The surface this nanobody covers on its target, a phage envelope protein, has a helical face, a strand that runs out into a loop, and a few aromatic side chains nearby.

The target sequence is: MFTLEQIKQAYDKVKTETDFAIYIQELIDLGIHGYDTFITDGRVVYYGDTDHEVSTAKKYEQLSVAATANKERFIESLVMHEGGQTDYYTFCQQASQSGIAKCRIDIIEMTSTYLTPEGDPIVIEKIPV

Our starting nanobody is: EVQLVESGGGVVQPGRSLRLSCAASGFKISIFVMHWVRQAPGKGLEWIGIILTDGYTYYNPSLKSLVTISRDDSTNTLYLQMNSLRAEDTAIYYCARHVLRGELGEGNWYWGKGTLVTVSS

A model of the two together, with the target as the first chain:
């Protein structure tokens, strides 16, 4: 079974985009099928074939998530963050205010999905291998 | 090999329209989020708009009445339609692919080489 220490060792190597692809392969080798990065508190939950999950610690006080998703507002926040106009915490505040609870990396499907608390997908992106 | 090749630039008169193309190879544009960005001479990058995998588009508010992004999945080509061109629209225009990689987001942009549009009377 994979452990947080194994994941941390893989994560700490990431310095470039090439390192990220290697990181994903290391997660695959550990039996990890994906992970959820929680917008609401910054924790990351890794999951695999079994009921086994491992979670990092919270990084900040829990953010409230708006009851109704607003795709346009979320896309605006996403574009600002991608363009370097906001730091990650500010992006998380804006995303939660737009109804987003987490980002799921699905390693089996090679997708990145922003999800509401109910699990509704708002934005889906492919991860290149 | 992943490539993005922009085309359709050139010299145009003010008030005219122009459609730029971005031919992609090495990946299918329909399954990625794609962007158009421009850089005027001596200026920083200005984001034009985004098209999501489901076809949803969103534009820079200052440009949204002037531009339209579309794609043709059968030819793997992204388009930027520009209308009522002005001298300030003179710029190198780039298409770009972005992929988020969790909290590490950095370095996920892939850019084309650009195509120059000059709007001049």
């Amino acid at each position: 079974m994979f452990t947080l220490e194994q994941i941390k060792q893989a994560y700490d190597k990431v310095k470039t985009e090439t390192d990220f692809a290697i990181y994903i392969q290391e997660l695959i080798d550990l039996g990890i099928h994906g992970y959820d990065t929680f917008i609401t508190d910054g924790r990351v939950v890794y999951y695999g074939d079994t009921d086994h999950e491992v979670s990092t610690a919270k990084k900040y006080e829990q953010l409230s998530v708006a009851a109704t998703a607003n795709k346009e507002r979320f896309i605006e926040s996403l574009v600002m963050h991608e363009g370097g106009q906001t730091d990650y915490y500010t992006f998380c505040q804006q995303a939660s205010q737009s109804g987003i609870a987490k980002c799921r990396i699905d390693i089996i499907e090679m997708t990145s999905t922003y999800l509401t608390p109910e699990g509704d997908p708002i934005v889906i992106e492919k991860i290149p291998v | 090999e992943v490539q993005l090749v922009e085309s359709g630039g050139g010299v145009v008169q003010p008030g005219r329209s122009l459609r730029l193309s971005c031919a992609a190879s090495g990946f299918k544009i329909s399954i990625f989020v794609m962007h158009w960005v421009r850089q005027a001479p001596g200026k920083g990058l200005e984001w034009i708009g985004i098209i999501l995998t489901d076809g949803y588009t969103y534009y820079n508010p200052s440009l949204k009445s002037l531009v339209t992004i579309s794609r043709d999945d059968s030819t793997n080509t992204l388009y930027l339609q520009m209308n009522s061109l002005r001298a300030e629209d003179t710029a190198i225009y780039y298409c770009a692919r972005h992929v988020l990689r969790g909290e590490l987001g950095e370095g996920n942009w892939y850019w084309g080489k650009g195509t120059l549009v000059t709007v001049s009377s």

All the structures here are computed, and every verdict on binding comes from a prediction about the interface, with nothing measured. Numbering runs sequentially along each chain, without an antibody scheme. Each round makes one mutation in the best design so far and is compared with that design.

## Round 1: Serine at 56

We begin in CDR2 with Y56->S, and predicted binding is far weaker. The tyrosine lies against the target's K71. Serine probably cannot replace that broad contact, and the nanobody can no longer be placed with confidence.

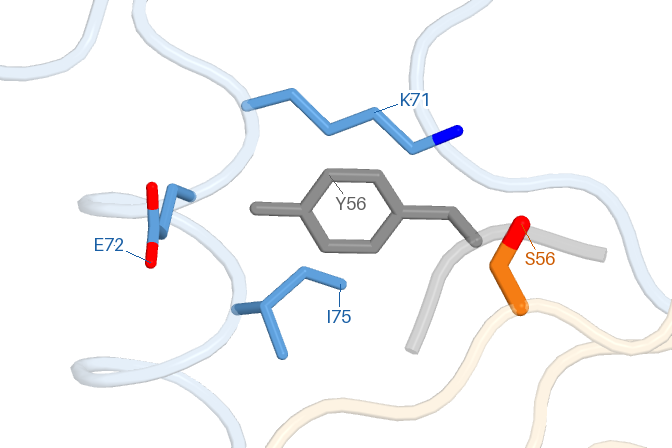
Y56->S is shown near target K71, E72 and I75, with the old side chain gray, the new one orange and target residues blue. Only one of the repeated predictions is pictured each time, with dashes for its possible hydrogen bonds; the description keeps to bonds found in a majority of the models.

## Round 2: Lysine at 109

In CDR3, W109->K is expected to hurt. Tryptophan rests on the target's E82, whereas lysine yields no reliable pose. An opposite charge seems a poor substitute for the large ring.

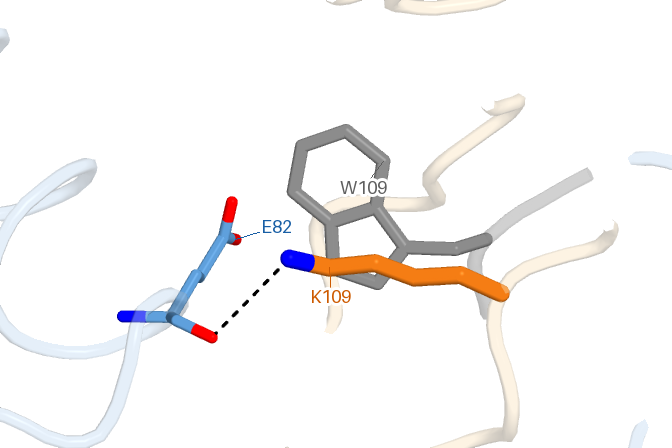
W109->K is shown beside target E82.

## Round 3: Serine at 108

Next door, N108->S is predicted to be harmless, with about the same binding. Asparagine grazes the target's E17, and serine hydrogen-bonds to it. That bond brings no evident benefit, so we keep asparagine.

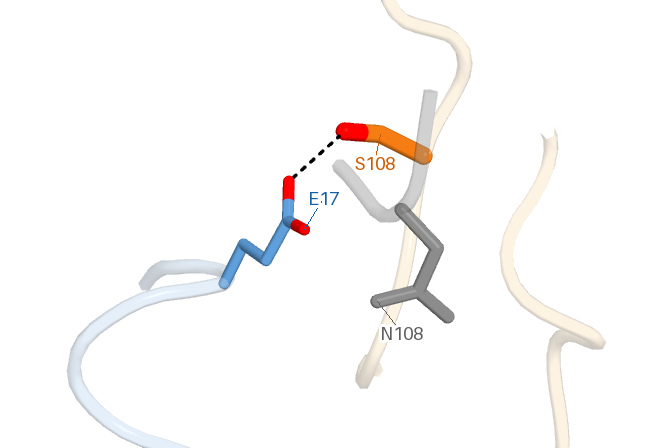
N108->S is shown beside target E17.

## Round 4: Glutamate at 56

With Y56->E, the modelled interaction gets much weaker. Glutamate could in principle pair with the target's K71, yet no dependable pose emerges. As with serine, losing the ring against that lysine is the likely cost.

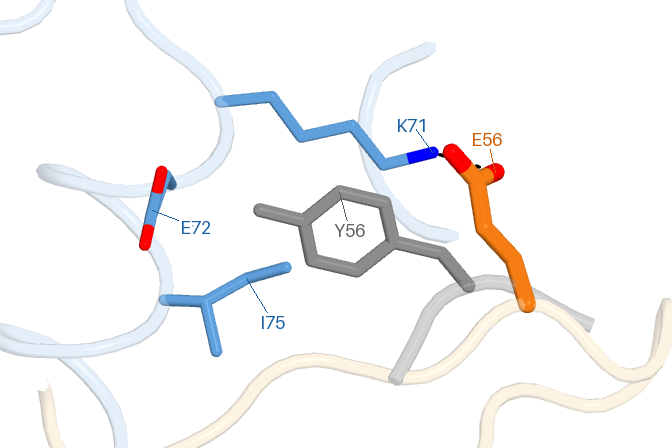
Y56->E appears with target K71, E72 and I75.

## Round 5: Aspartate at 31

Now CDR1: with I31->D, predicted binding is far stronger. Both residues lean on the target's K126 and hydrogen-bond to it, backbone to backbone. A negative charge plausibly suits that lysine, though no salt bridge appears. The binder's V33 also trades packing for a backbone hydrogen bond to target E125, and its I50 meets target I75. We carry D31 forward.

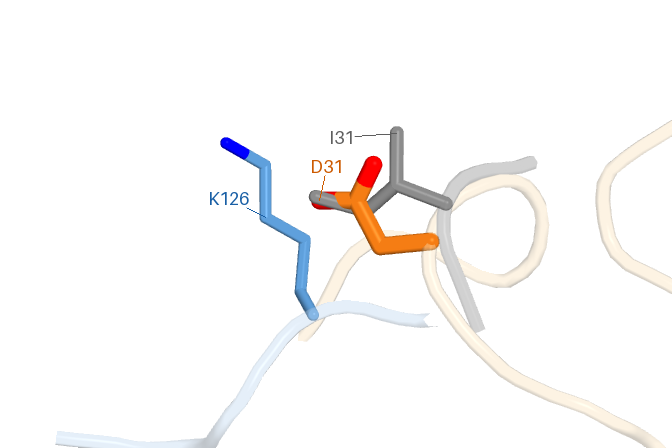
I31->D is shown beside target K126.

## Round 6: Phenylalanine at 58

Y58->F, in CDR2, is predicted to be harmful. Either ring covers E72, I75 and E76 on the target's helix. The missing hydroxyl presumably matters, but these contacts do not show why.

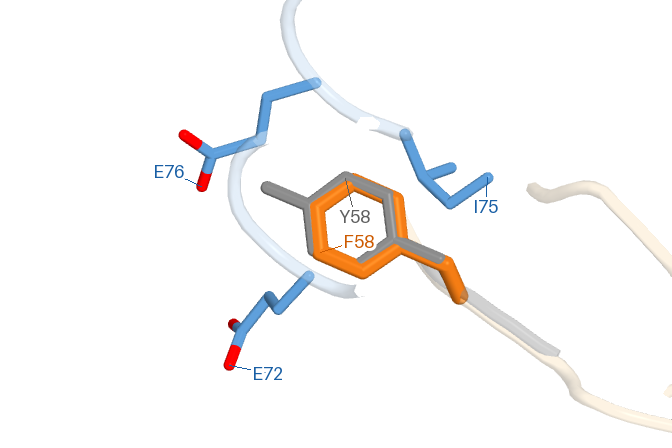
Y58->F appears with target E72, I75 and E76.

## Round 7: Arginine at 31

D31->R makes the modelled interaction far weaker. Aspartate sits against the target's K126, while arginine leaves the pose uncertain. A bulky positive group may be repelled there, which fits aspartate's advantage over isoleucine.

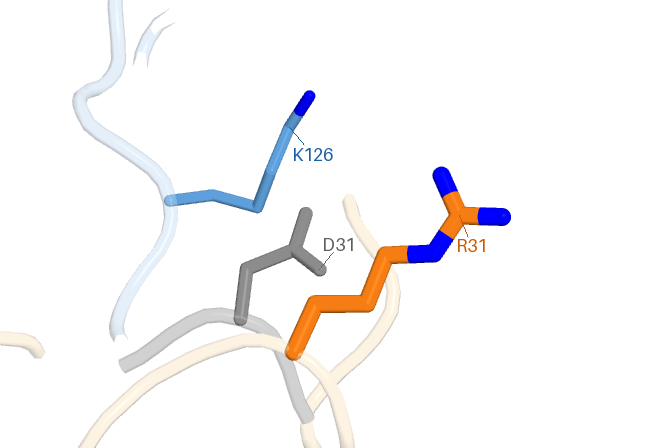
D31->R is shown beside target K126.

## Round 8: Proline at 98

Back in CDR3, H98->P is expected to hurt. Proline still touches the target's E82 but lacks histidine's hydrogen bond to it, and the pose shifts. New contacts form elsewhere, but the binder's V99 leaves target P128, and its L100 leaves Y114 and E125. Proline may be distorting the loop.

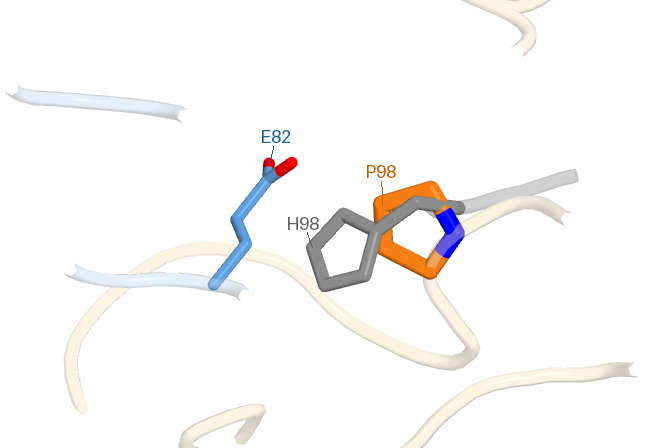
H98->P is shown beside target E82.

## Round 9: Serine at 56, alongside D31

We repeat Y56->S with D31 present, and predicted binding is again much weaker. Without the ring on target K71, the placement becomes unreliable. The CDR1 mutation apparently cannot compensate.

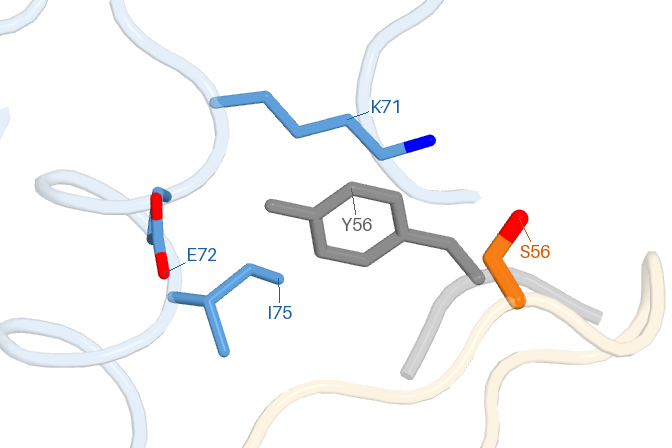
Y56->S appears with target K71, E72 and I75.

## Round 10: Glycine at 103

E103->G, in CDR3, is predicted to be helpful. This glutamate forms a salt bridge with target K59 in the starting design, but has no steady partner in the best design so far. Glycine just brushes target T37 and Y88, while the binder's V33 and L52 gain packing against E125 and V123 on the strand. Shedding an idle side chain may let the nanobody settle. We keep G103.

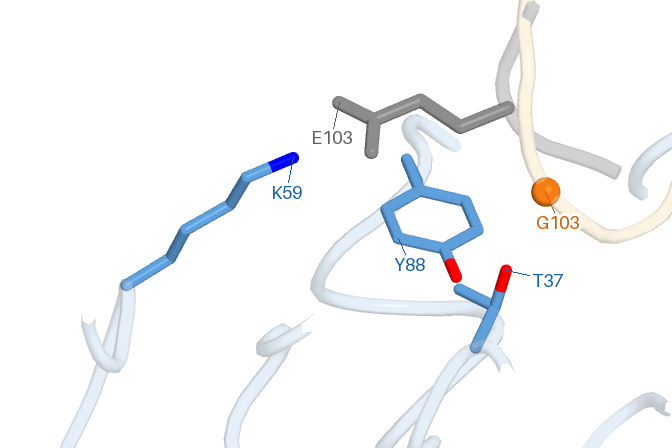
E103->G appears with target T37, K59 and Y88.

## Round 11: Serine at 32

With F32->S in CDR1, the modelled interaction gets weaker. Phenylalanine lies across target K126 and P128, whereas serine only skims E125. The binder's V33 also loses its backbone hydrogen bond to E125, so the ring may help position its neighbor.

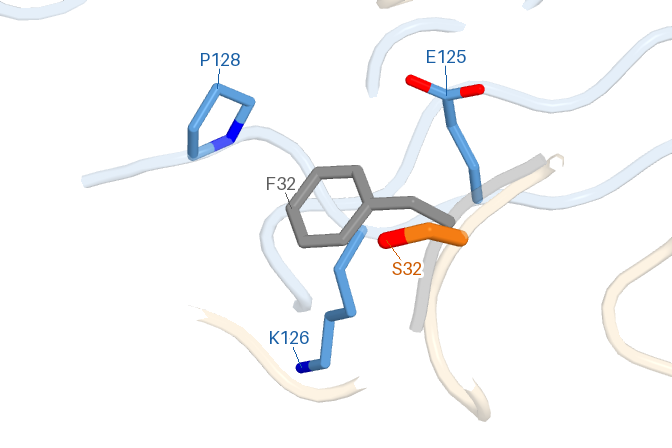
F32->S appears with target E125, K126 and P128.

## Round 12: Threonine at 103

G103->T is expected to hurt. Of glycine's light contacts with target T37 and Y88, threonine retains only T37, and the binder's L52 leaves target V123. Since glycine also outranks glutamate, small size or flexibility probably matters here.

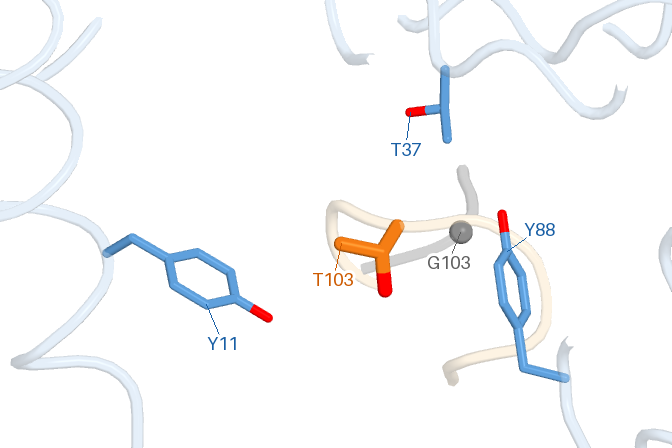
G103->T appears with target Y11, T37 and Y88.

## Round 13: Tyrosine at 33

Predicted binding is far weaker after V33->Y in CDR1. Valine fits against target E125 and hydrogen-bonds to it through the backbone. Tyrosine gives no trustworthy pose, perhaps because there is too little room beside the strand.

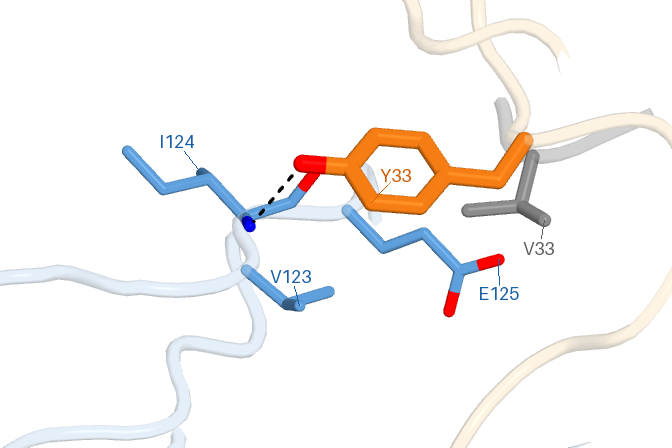
V33->Y appears with target V123, I124 and E125.

## Round 14: Glutamine at 53

In CDR2, T53->Q is predicted to be harmful. Threonine hydrogen-bonds to the backbone of target I124 and touches E125. Glutamine merely rests against I124, and the binder's L52 loses target V123. The longer side chain probably puts its polar end in the wrong place.

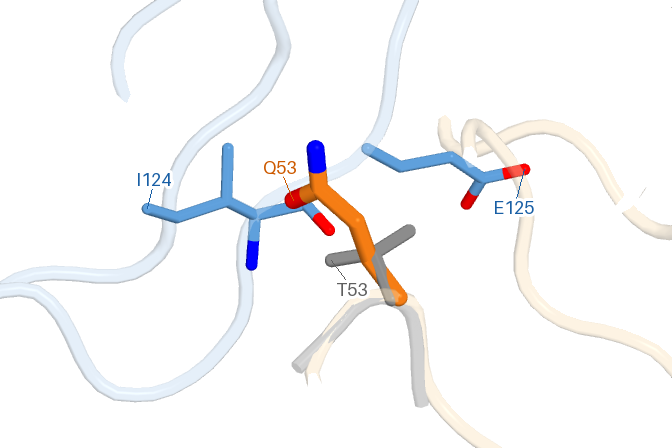
T53->Q is shown beside target I124 and E125.

## Round 15: Lysine at 106

E106->K, in CDR3, is expected to help. Glutamate hardly reaches target E17, whereas lysine lies against H81 and E82 on the helix. Positive charge plausibly suits these acidic surroundings. Elsewhere, the binder's Y58 and G103 gain hydrogen bonds to target E76 and Y88 respectively, and its H98 meets target L78. We carry K106 forward.

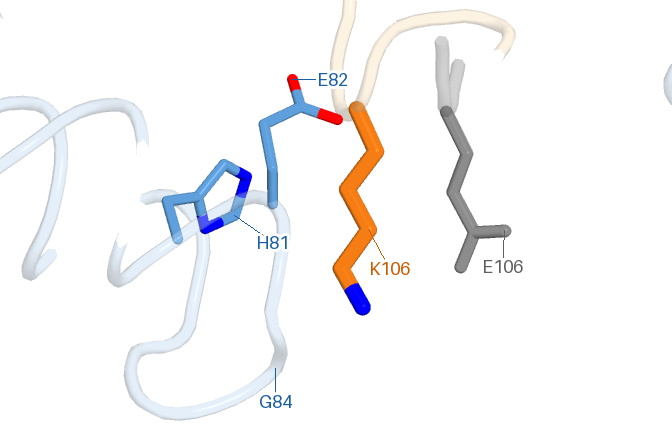
E106->K appears with target H81, E82 and G84.

## Round 16: Glutamine at 102

With G102->Q in CDR3, the modelled interaction gets much weaker. Glycine's backbone hydrogen-bonds to target T37, but glutamine finds no lasting contact. The binder's F32, L52 and Y58 lose contacts too, suggesting that a side chain here disturbs the wider fit.

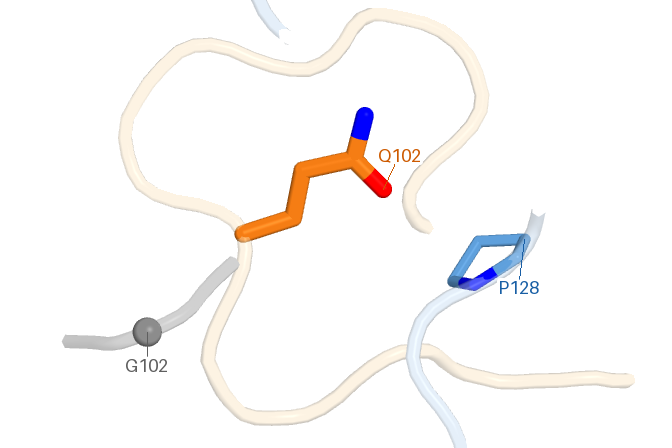
G102->Q appears with target P128, with the old binder laid onto the new pose.

## Round 17: Isoleucine at 53

T53->I leaves predicted binding far weaker. Isoleucine touches target I124 and E125 but has no hydroxyl for the bond to I124's backbone, and the binder's F32, Y58 and H98 also lose contacts. Taken with glutamine, this points to threonine's hydrogen bond as the likely requirement.

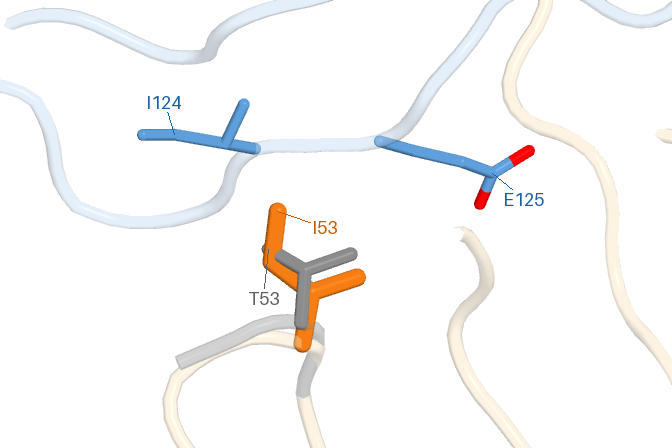
T53->I is shown beside target I124 and E125.

## What this target wants

The best design overall combines I31->D, E103->G and E106->K. Its interface is modelled with confidence, and its predicted binding is far stronger than that of the starting design.

Its sequence is: EVQLVESGGGVVQPGRSLRLSCAASGFKISDFVMHWVRQAPGKGLEWIGIILTDGYTYYNPSLKSLVTISRDDSTNTLYLQMNSLRAEDTAIYYCARHVLRGGLGKGNWYWGKGTLVTVSS

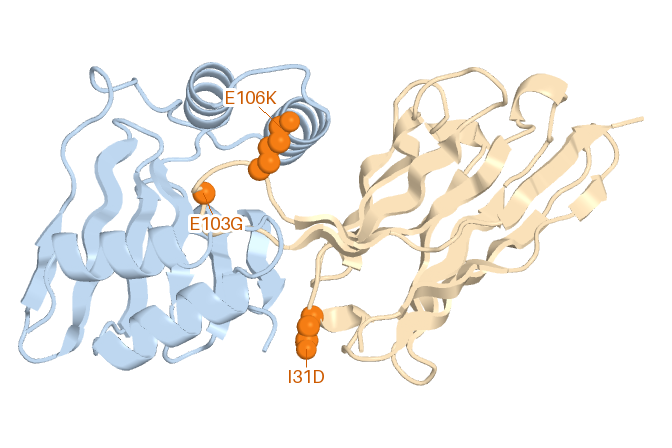
The whole final complex shows the target in pale blue and the binder in pale orange, with side chains that differ from the start as orange spheres.

So what do the predictions favor? Along the target's strand and loop, from V123 to P128, they favor hydrogen bonds involving the backbone, supported by well-fitted side chains. On the binder, that means aspartate at 31 beside target K126, an aromatic ring at 32, a compact valine at 33 and threonine's hydroxyl at 53.

Against the target's helix, they favor tyrosines at binder positions 56 and 58, with the binder's H98, K106 and W109 gathered around target E82. In the middle of CDR3, they favor glycines at 102 and 103, whose backbones bond to target T37 and Y88. Position 108 accepts either asparagine or serine.

The predictions argue against stripping away the binder's aromatic rings, adding bulk at 33, 102 or 103, or replacing the hydroxyl-bearing residues at 53 and 58. They also disfavor proline at 98. As for positive charge, they favor it at 106, but disfavor it at 31 and in place of the tryptophan at 109.